# Substitutions in a nanobody against an acyl carrier protein

Target, an acyl carrier protein from Actinomycetes: MTTVSLDTIADDLRDPSLQLESALEGLDITEATSLTHDLQMDSLALVDFIVFLEGKYDISVADERLASIDTIGDVVALVNDLVAGGESLVNG

Starting nanobody (VHH), the binder: DVQLQASGGGSVQAGGSLRLSCVASQNLRSFYSLGWYRQVPGSQRERVALIYKGIIGLAGSVEGRFTISRDNAKNSIYLQMNNLKPEDSAVYYCRAVRRNDYWGQGTQVTVSS

Predicted starting complex, target first:
Amino acid sequence: MTTVSLDTIADDLRDPSLQLESALEGLDITEATSLTHDLQMDSLALVDFIVFLEGKYDISVADERLASIDTIGDVVALVNDLVAGGESLVNG
Amino acid sequence: DVQLQASGGGSVQAGGSLRLSCVASQNLRSFYSLGWYRQVPGSQRERVALIYKGIIGLAGSVEGRFTISRDNAKNSIYLQMNNLKPEDSAVYYCRAVRRNDYWGQGTQVTVSS
Repeated sequence: MTTVSLDTIADDLRDPSLQLESALEGLDITEATSLTHDLQMDSLALVDFIVFLEGKYDISVADERLASIDTIGDVVALVNDLVAGGESLVNG
Repeated sequence: DVQLQASGGGSVQAGGSLRLSCVASQNLRSFYSLGWYRQVPGSQRERVALIYKGIIGLAGSVEGRFTISRDNAKNSIYLQMNNLKPEDSAVYYCRAVRRNDYWGQGTQVTVSS
């Protein structure tokens, strides 16, 4: 299982379906980069991004976790948590 | 294969209402997200409204005026547009998302001042 890096998520933001080209111009993506303030995502753009991530990484994001996502760092942590799930319970 | 058929567009005076419909060729429950977009020639498609896991989102510019809904029995998605403004004039596209994006052919909305 490969850990998803900040750089991988930053590359994902460049996908044309997310329509972030203008917001990304001249912007250095860090873990502190805010989805709403720095990337100027409104609620619809955020949901589109989550749907994109669910499809790409074959994960399902619980409704409760959507409200806690603020930065790219939050996204990286979320994706890695969901991709890594489940295996430890078998031998615990 | 998924097909989406959009309809309900037309010409209306400012302040008027229209209801757009989009019929899917497959069960709506199979999609992660359902929504409406609009496009003015020469611009990118703009997100208008979507349904995602029972959550409804609306663009700020249409909040309070537009309502998105679905009828699973008719495999249909609707956009109720009230208090229309000239800046709402566009081709409106319905979208359904599973692992792939599926788009309707569009329906023209024209709002005269």

The target site comprised a largely helical surface from S43 to G55, the stretch from D58 to L66, and a patch around Q19. It mixed hydrophobic side chains (L44, V47, V51) with acidic ones (D48, E54, D58, D63). Numbering is sequential along each chain and follows no antibody scheme.

All structures and binding effects here were computed by modelling the interface, and none was measured. Each candidate was made from and compared with the reference, the best design up to that point. Substitutions are always in the binder.

## Candidate 1

Y52->R, in CDR2, was predicted to be beneficial. The tyrosine had packed against target V47, I50, V51, E54 and L66 and hydrogen-bonded to E54. Arginine kept the packing on both valines, formed salt bridges with target E54 and D63, and hydrogen-bonded to the V61 backbone. Charge pairing probably outweighed the lost packing. This became the reference.

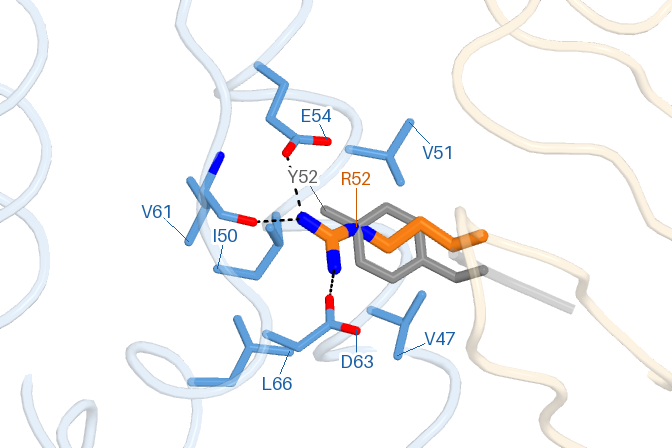
Y52->R near target V47, E54 and D63, with the old side chain gray, the new one orange and target residues blue. Throughout, dashed lines are the polar contacts of just the one model drawn; the discussion ignores those that don't recur across predictions.

## Candidate 2

Y32->R, in CDR1, gave stronger predicted binding. Both side chains lay against target E54 and G55, but arginine added a salt bridge to target D58 and a hydrogen bond to the I59 backbone. Its long, positive side chain appeared to suit this acidic edge. The substitution was carried forward.

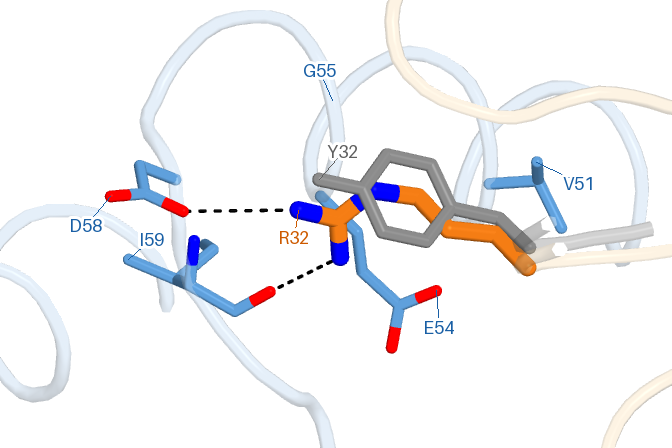
Y32->R with target E54, G55, D58 and I59.

## Candidate 3

R32->H was predicted to be strongly deleterious. Histidine only grazed target V51, E54 and G55, losing the links to D58 and I59. Being shorter and mostly uncharged, it probably could replace neither arginine's reach nor its charge. R32 stayed.

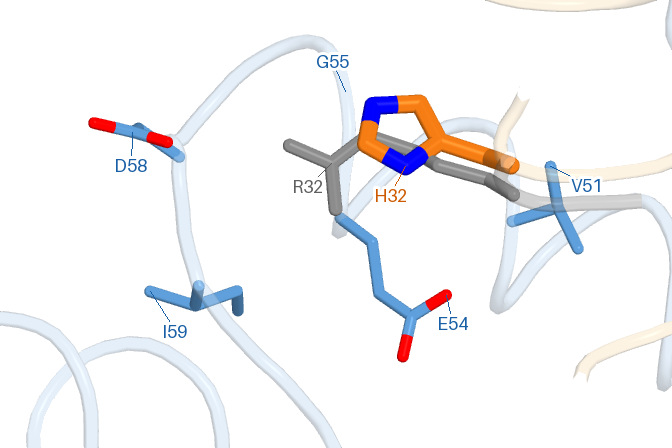
R32->H with target V51, E54, G55, D58 and I59.

## Candidate 4

R32->K with L50->I, in CDR2, weakened predicted binding. Lysine still packed on target E54 and G55 but, despite its charge, made neither of arginine's bonds to D58 and I59. Isoleucine kept leucine's contact with target L44 and lost V47. Either loss could have mattered, and the pair was dropped.

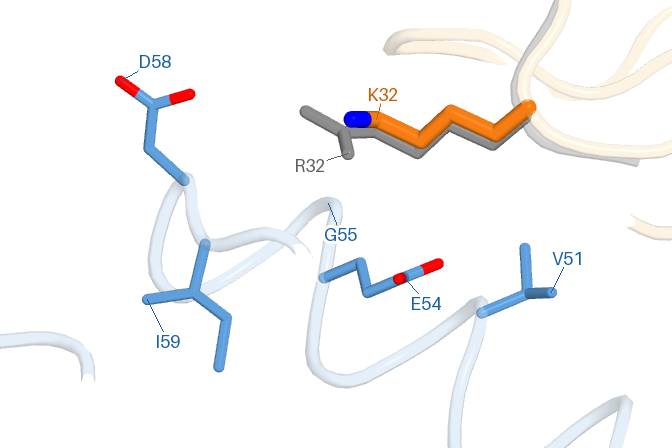
R32->K with target E54, G55, D58 and I59.

## Candidate 5

L50->G was predicted to be deleterious. Leucine had covered target L44 and V47, whereas glycine hardly reached L44. Binder R52 picked up target I50, but this apparently did not make up for the missing hydrophobic side chain. L50 was retained.

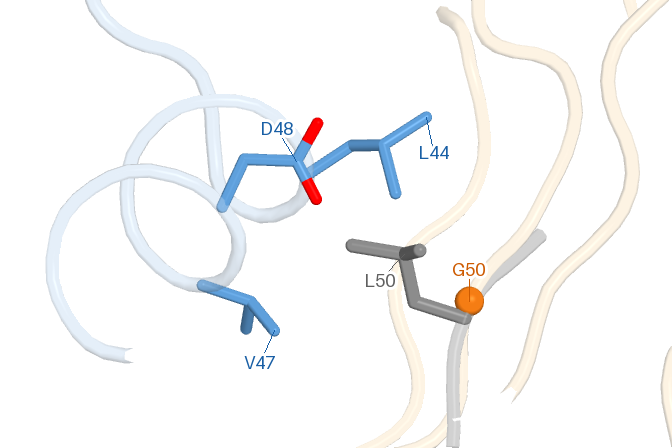
L50->G with target L44, V47 and D48.

## Candidate 6

K53->N with L58->F, both in CDR2, was predicted to be neutral. Asparagine traded lysine's salt bridge to target E54 and hydrogen bonds to S60 and the V61 backbone for a hydrogen bond to D63. Binder position 58 only brushed target L44 either way. A new salt bridge from binder R99 to target D58 may have offset the losses. The reference stood.

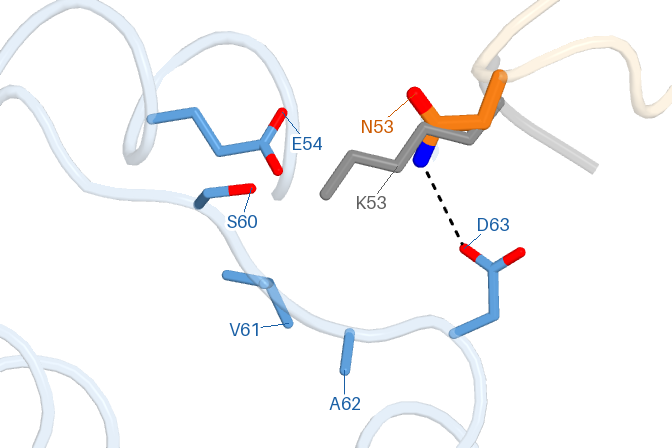
K53->N with target E54, S60, V61 and D63.

## Candidate 7

R52->Y with G54->E, in CDR2, left predicted binding about the same. Tyrosine packed on target V47, V51 and E54 and hydrogen-bonded to the last, but lacked arginine's salt bridges and V61 bond. The binder's new glutamate found no lasting partner, where glycine had skimmed target D63. Binder K53 also lost target S60, and binder I55 lost D63. The contacts did not explain the tie, which suggested that arginine's earlier advantage depended on context. Neither substitution was kept.

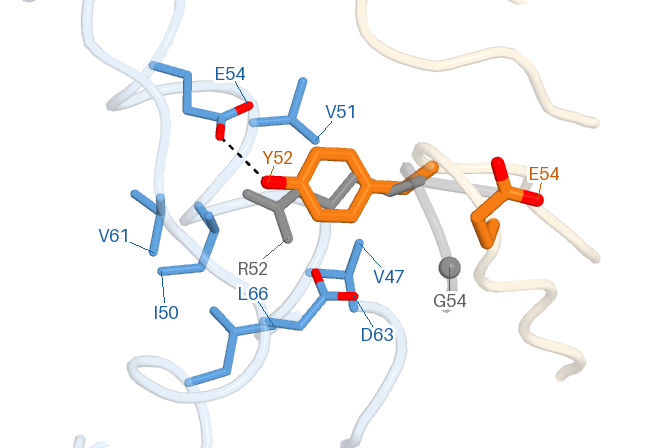
R52->Y and G54->E with target V47, V51, E54 and D63.

## Candidate 8

With R95->S, in CDR3, predicted binding was much weaker. Arginine had formed a salt bridge with target D48, while serine made no consistent contact. That charge pair seemed important even though binder R47 also served D48. R95 remained.

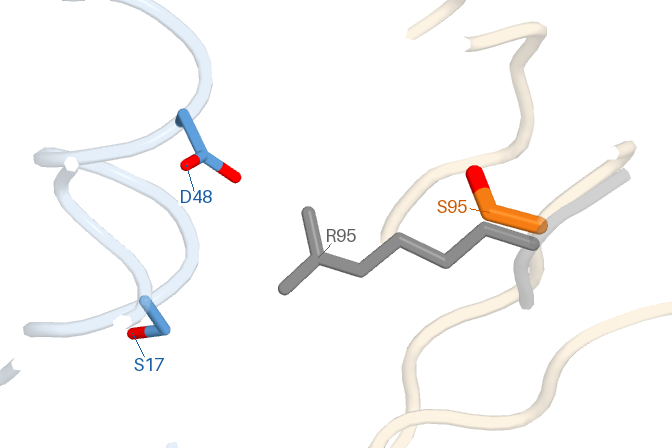
R95->S with target S17 and D48.

## Candidate 9

L50->K was predicted to be highly deleterious. Lysine kept the packing on target L44 and V47 and added packing and a salt bridge at D48. Binder G54 and L58 gained backbone hydrogen bonds to target D63 and S43. However, binder R45 and R47 lost their hydrogen bonds to target Q19 and L18, and binder R32 left G55. A charge on this hydrophobic patch may have shifted the whole binder. It was discarded.

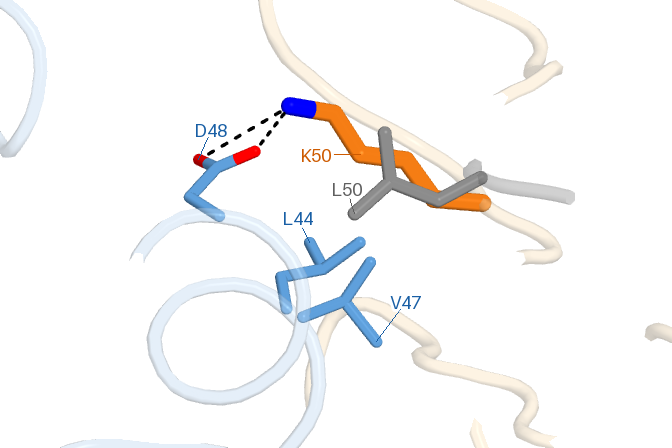
L50->K with target L44, V47 and D48.

## Candidate 10

S33->L, in CDR1, was neutral in the prediction. Serine and leucine both rested on target V51, and the extra hydrophobic bulk found no new partner. S33 stayed.

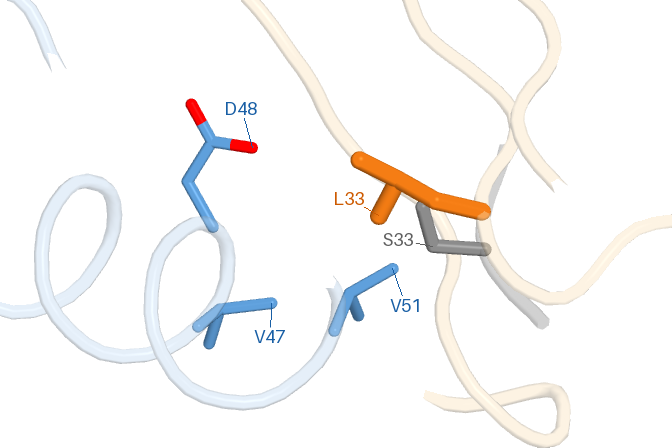
S33->L with target V47, D48 and V51.

## Candidate 11

S33->T with I55->W, in CDR2, made little difference to predicted binding. Threonine kept the contact with target V51. Tryptophan packed on target S43, L44 and V47, where isoleucine had touched D63. Meanwhile binder R32 lost target G55 and D58, binder R52 lost V51, and binder R99 took over the D58 salt bridge. Gains and losses may have cancelled, and the reference was unchanged.

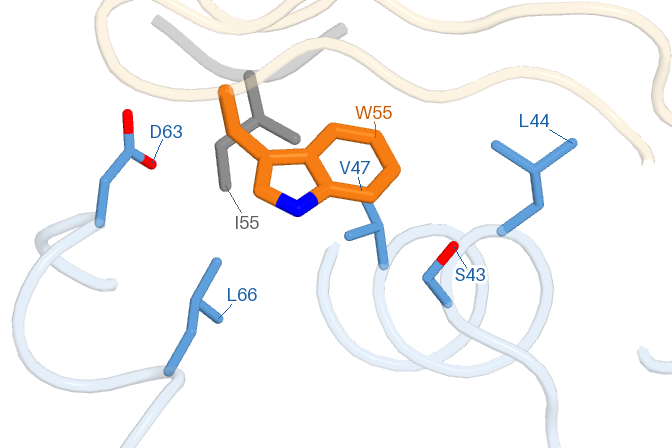
I55->W with target S43, L44, V47 and D63.

## Candidate 12

I55->L with G57->L, both in CDR2, strengthened predicted binding. Binder position 55 moved its contact from target D63 to V47. Glycine had scarcely met target L44, but L57 packed on S43, L44 and V47, while binder L50 lost L44. Fuller coverage of the hydrophobic patch was a plausible cause, though neither substitution was tested alone. Both entered the reference.

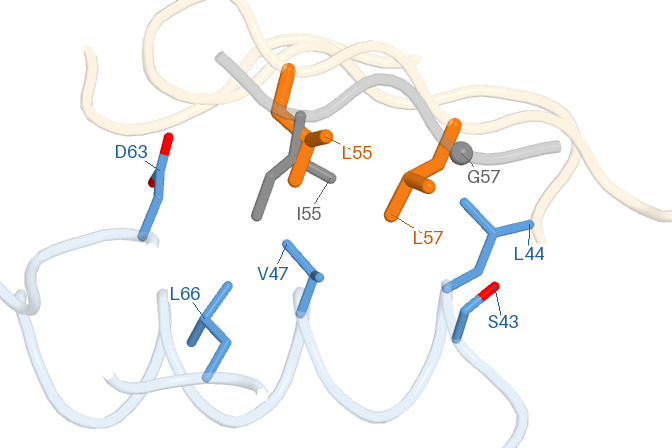
G57->L and I55->L with target S43, L44, V47 and D63.

## Candidate 13

V97->D with R99->L, both in CDR3, was predicted to be deleterious. Aspartate still touched target V51, placing a negative charge against a hydrophobic residue on an acidic face. Leucine lost arginine's faint contact with target G55. Binder R32 also lost its hydrogen bonds to the backbone of target E54 and I59. The shift toward negative charge may have contributed, and the pair was not kept.

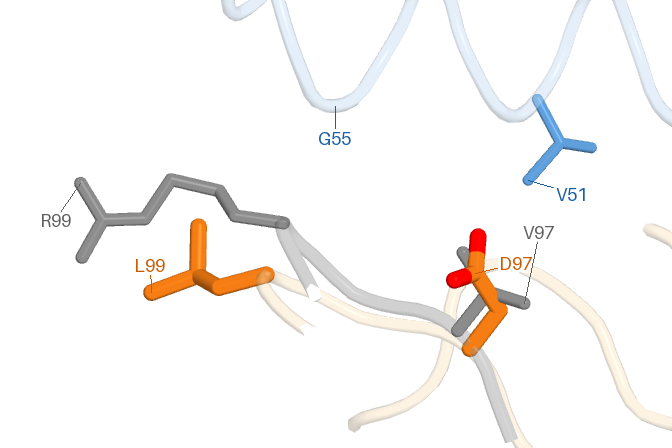
R99->L and V97->D with target V51 and G55.

## Candidate 14

L58->Y had a neutral predicted effect. Like leucine, tyrosine made only glancing contact with target L44, so its ring apparently had little to engage. The reference held.

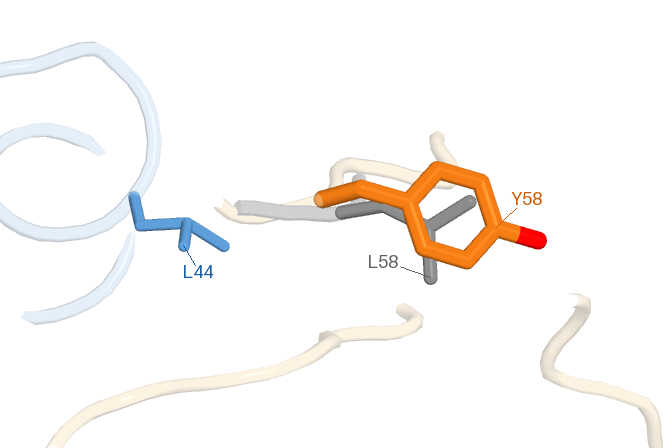
L58->Y with target L44.

## Candidate 15

I56->K, in CDR2, with D101->Q, in CDR3, was predicted to be beneficial. Binder position 56 had no stable target contact before or after, and position 101 stayed at the fringe of target S17. Binder L50 regained target L44, but direct contacts explained little. Both substitutions raised the net charge, which may have suited the acidic target. They were carried forward together.

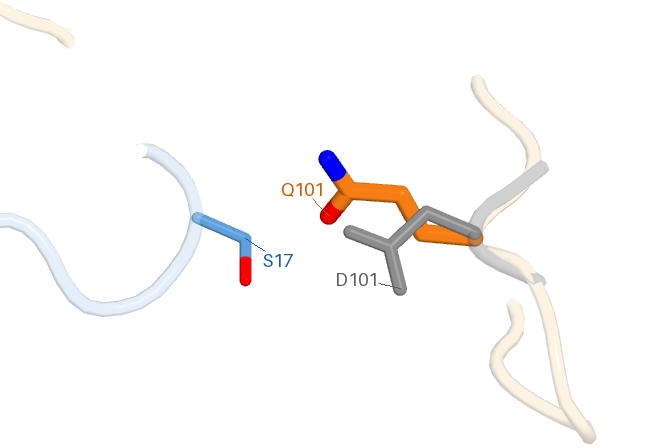
D101->Q with target S17.

## Candidate 16

L58->I left predicted binding essentially unchanged. Both isomers merely skirted target L44, consistent with a peripheral position. L58 was retained.

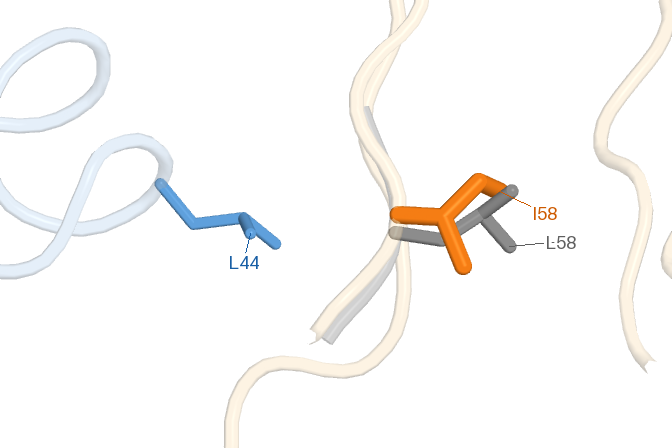
L58->I with target L44.

## The best design

Candidate 15 was best overall, carrying Y32->R, Y52->R, I55->L, I56->K, G57->L and D101->Q. Its predicted binding was far stronger than the starting nanobody's, and its interface was modelled with confidence.

Final sequence: DVQLQASGGGSVQAGGSLRLSCVASQNLRSFRSLGWYRQVPGSQRERVALIRKGLKLLAGSVEGRFTISRDNAKNSIYLQMNNLKPEDSAVYYCRAVRRNQYWGQGTQVTVSS

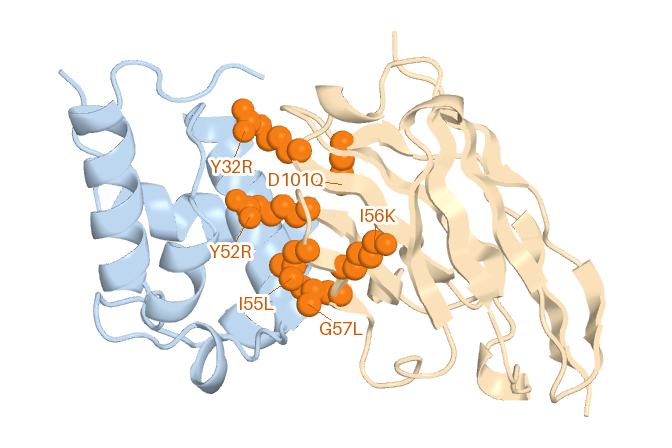
The final complex, with the target pale blue, the binder pale orange and side chains that differ from the start as orange spheres.

## What the target wants

The predictions favored arginines facing the target's acidic residues: binder R95 at D48, R32 at D58, and R52 at E54 and D63, although tyrosine at 52 tied in one combination. R32 and R52 also bonded to the target backbone. Binder framework residues R47 and R45, never varied, held target D48, L18 and Q19.

At the hydrophobic center, the models favored leucine at binder position 50 and the L55/L57 pair near target L44 and V47, with binder V97 on target V51. Binder positions 33 and 58 tolerated the replacements tried, without predicted gain.

The predictions argued against shortening R32 or R95, and against either removing the side chain at 50 or charging it, even for a new salt bridge. More tentatively, they favored avoiding added negative charge in CDR3.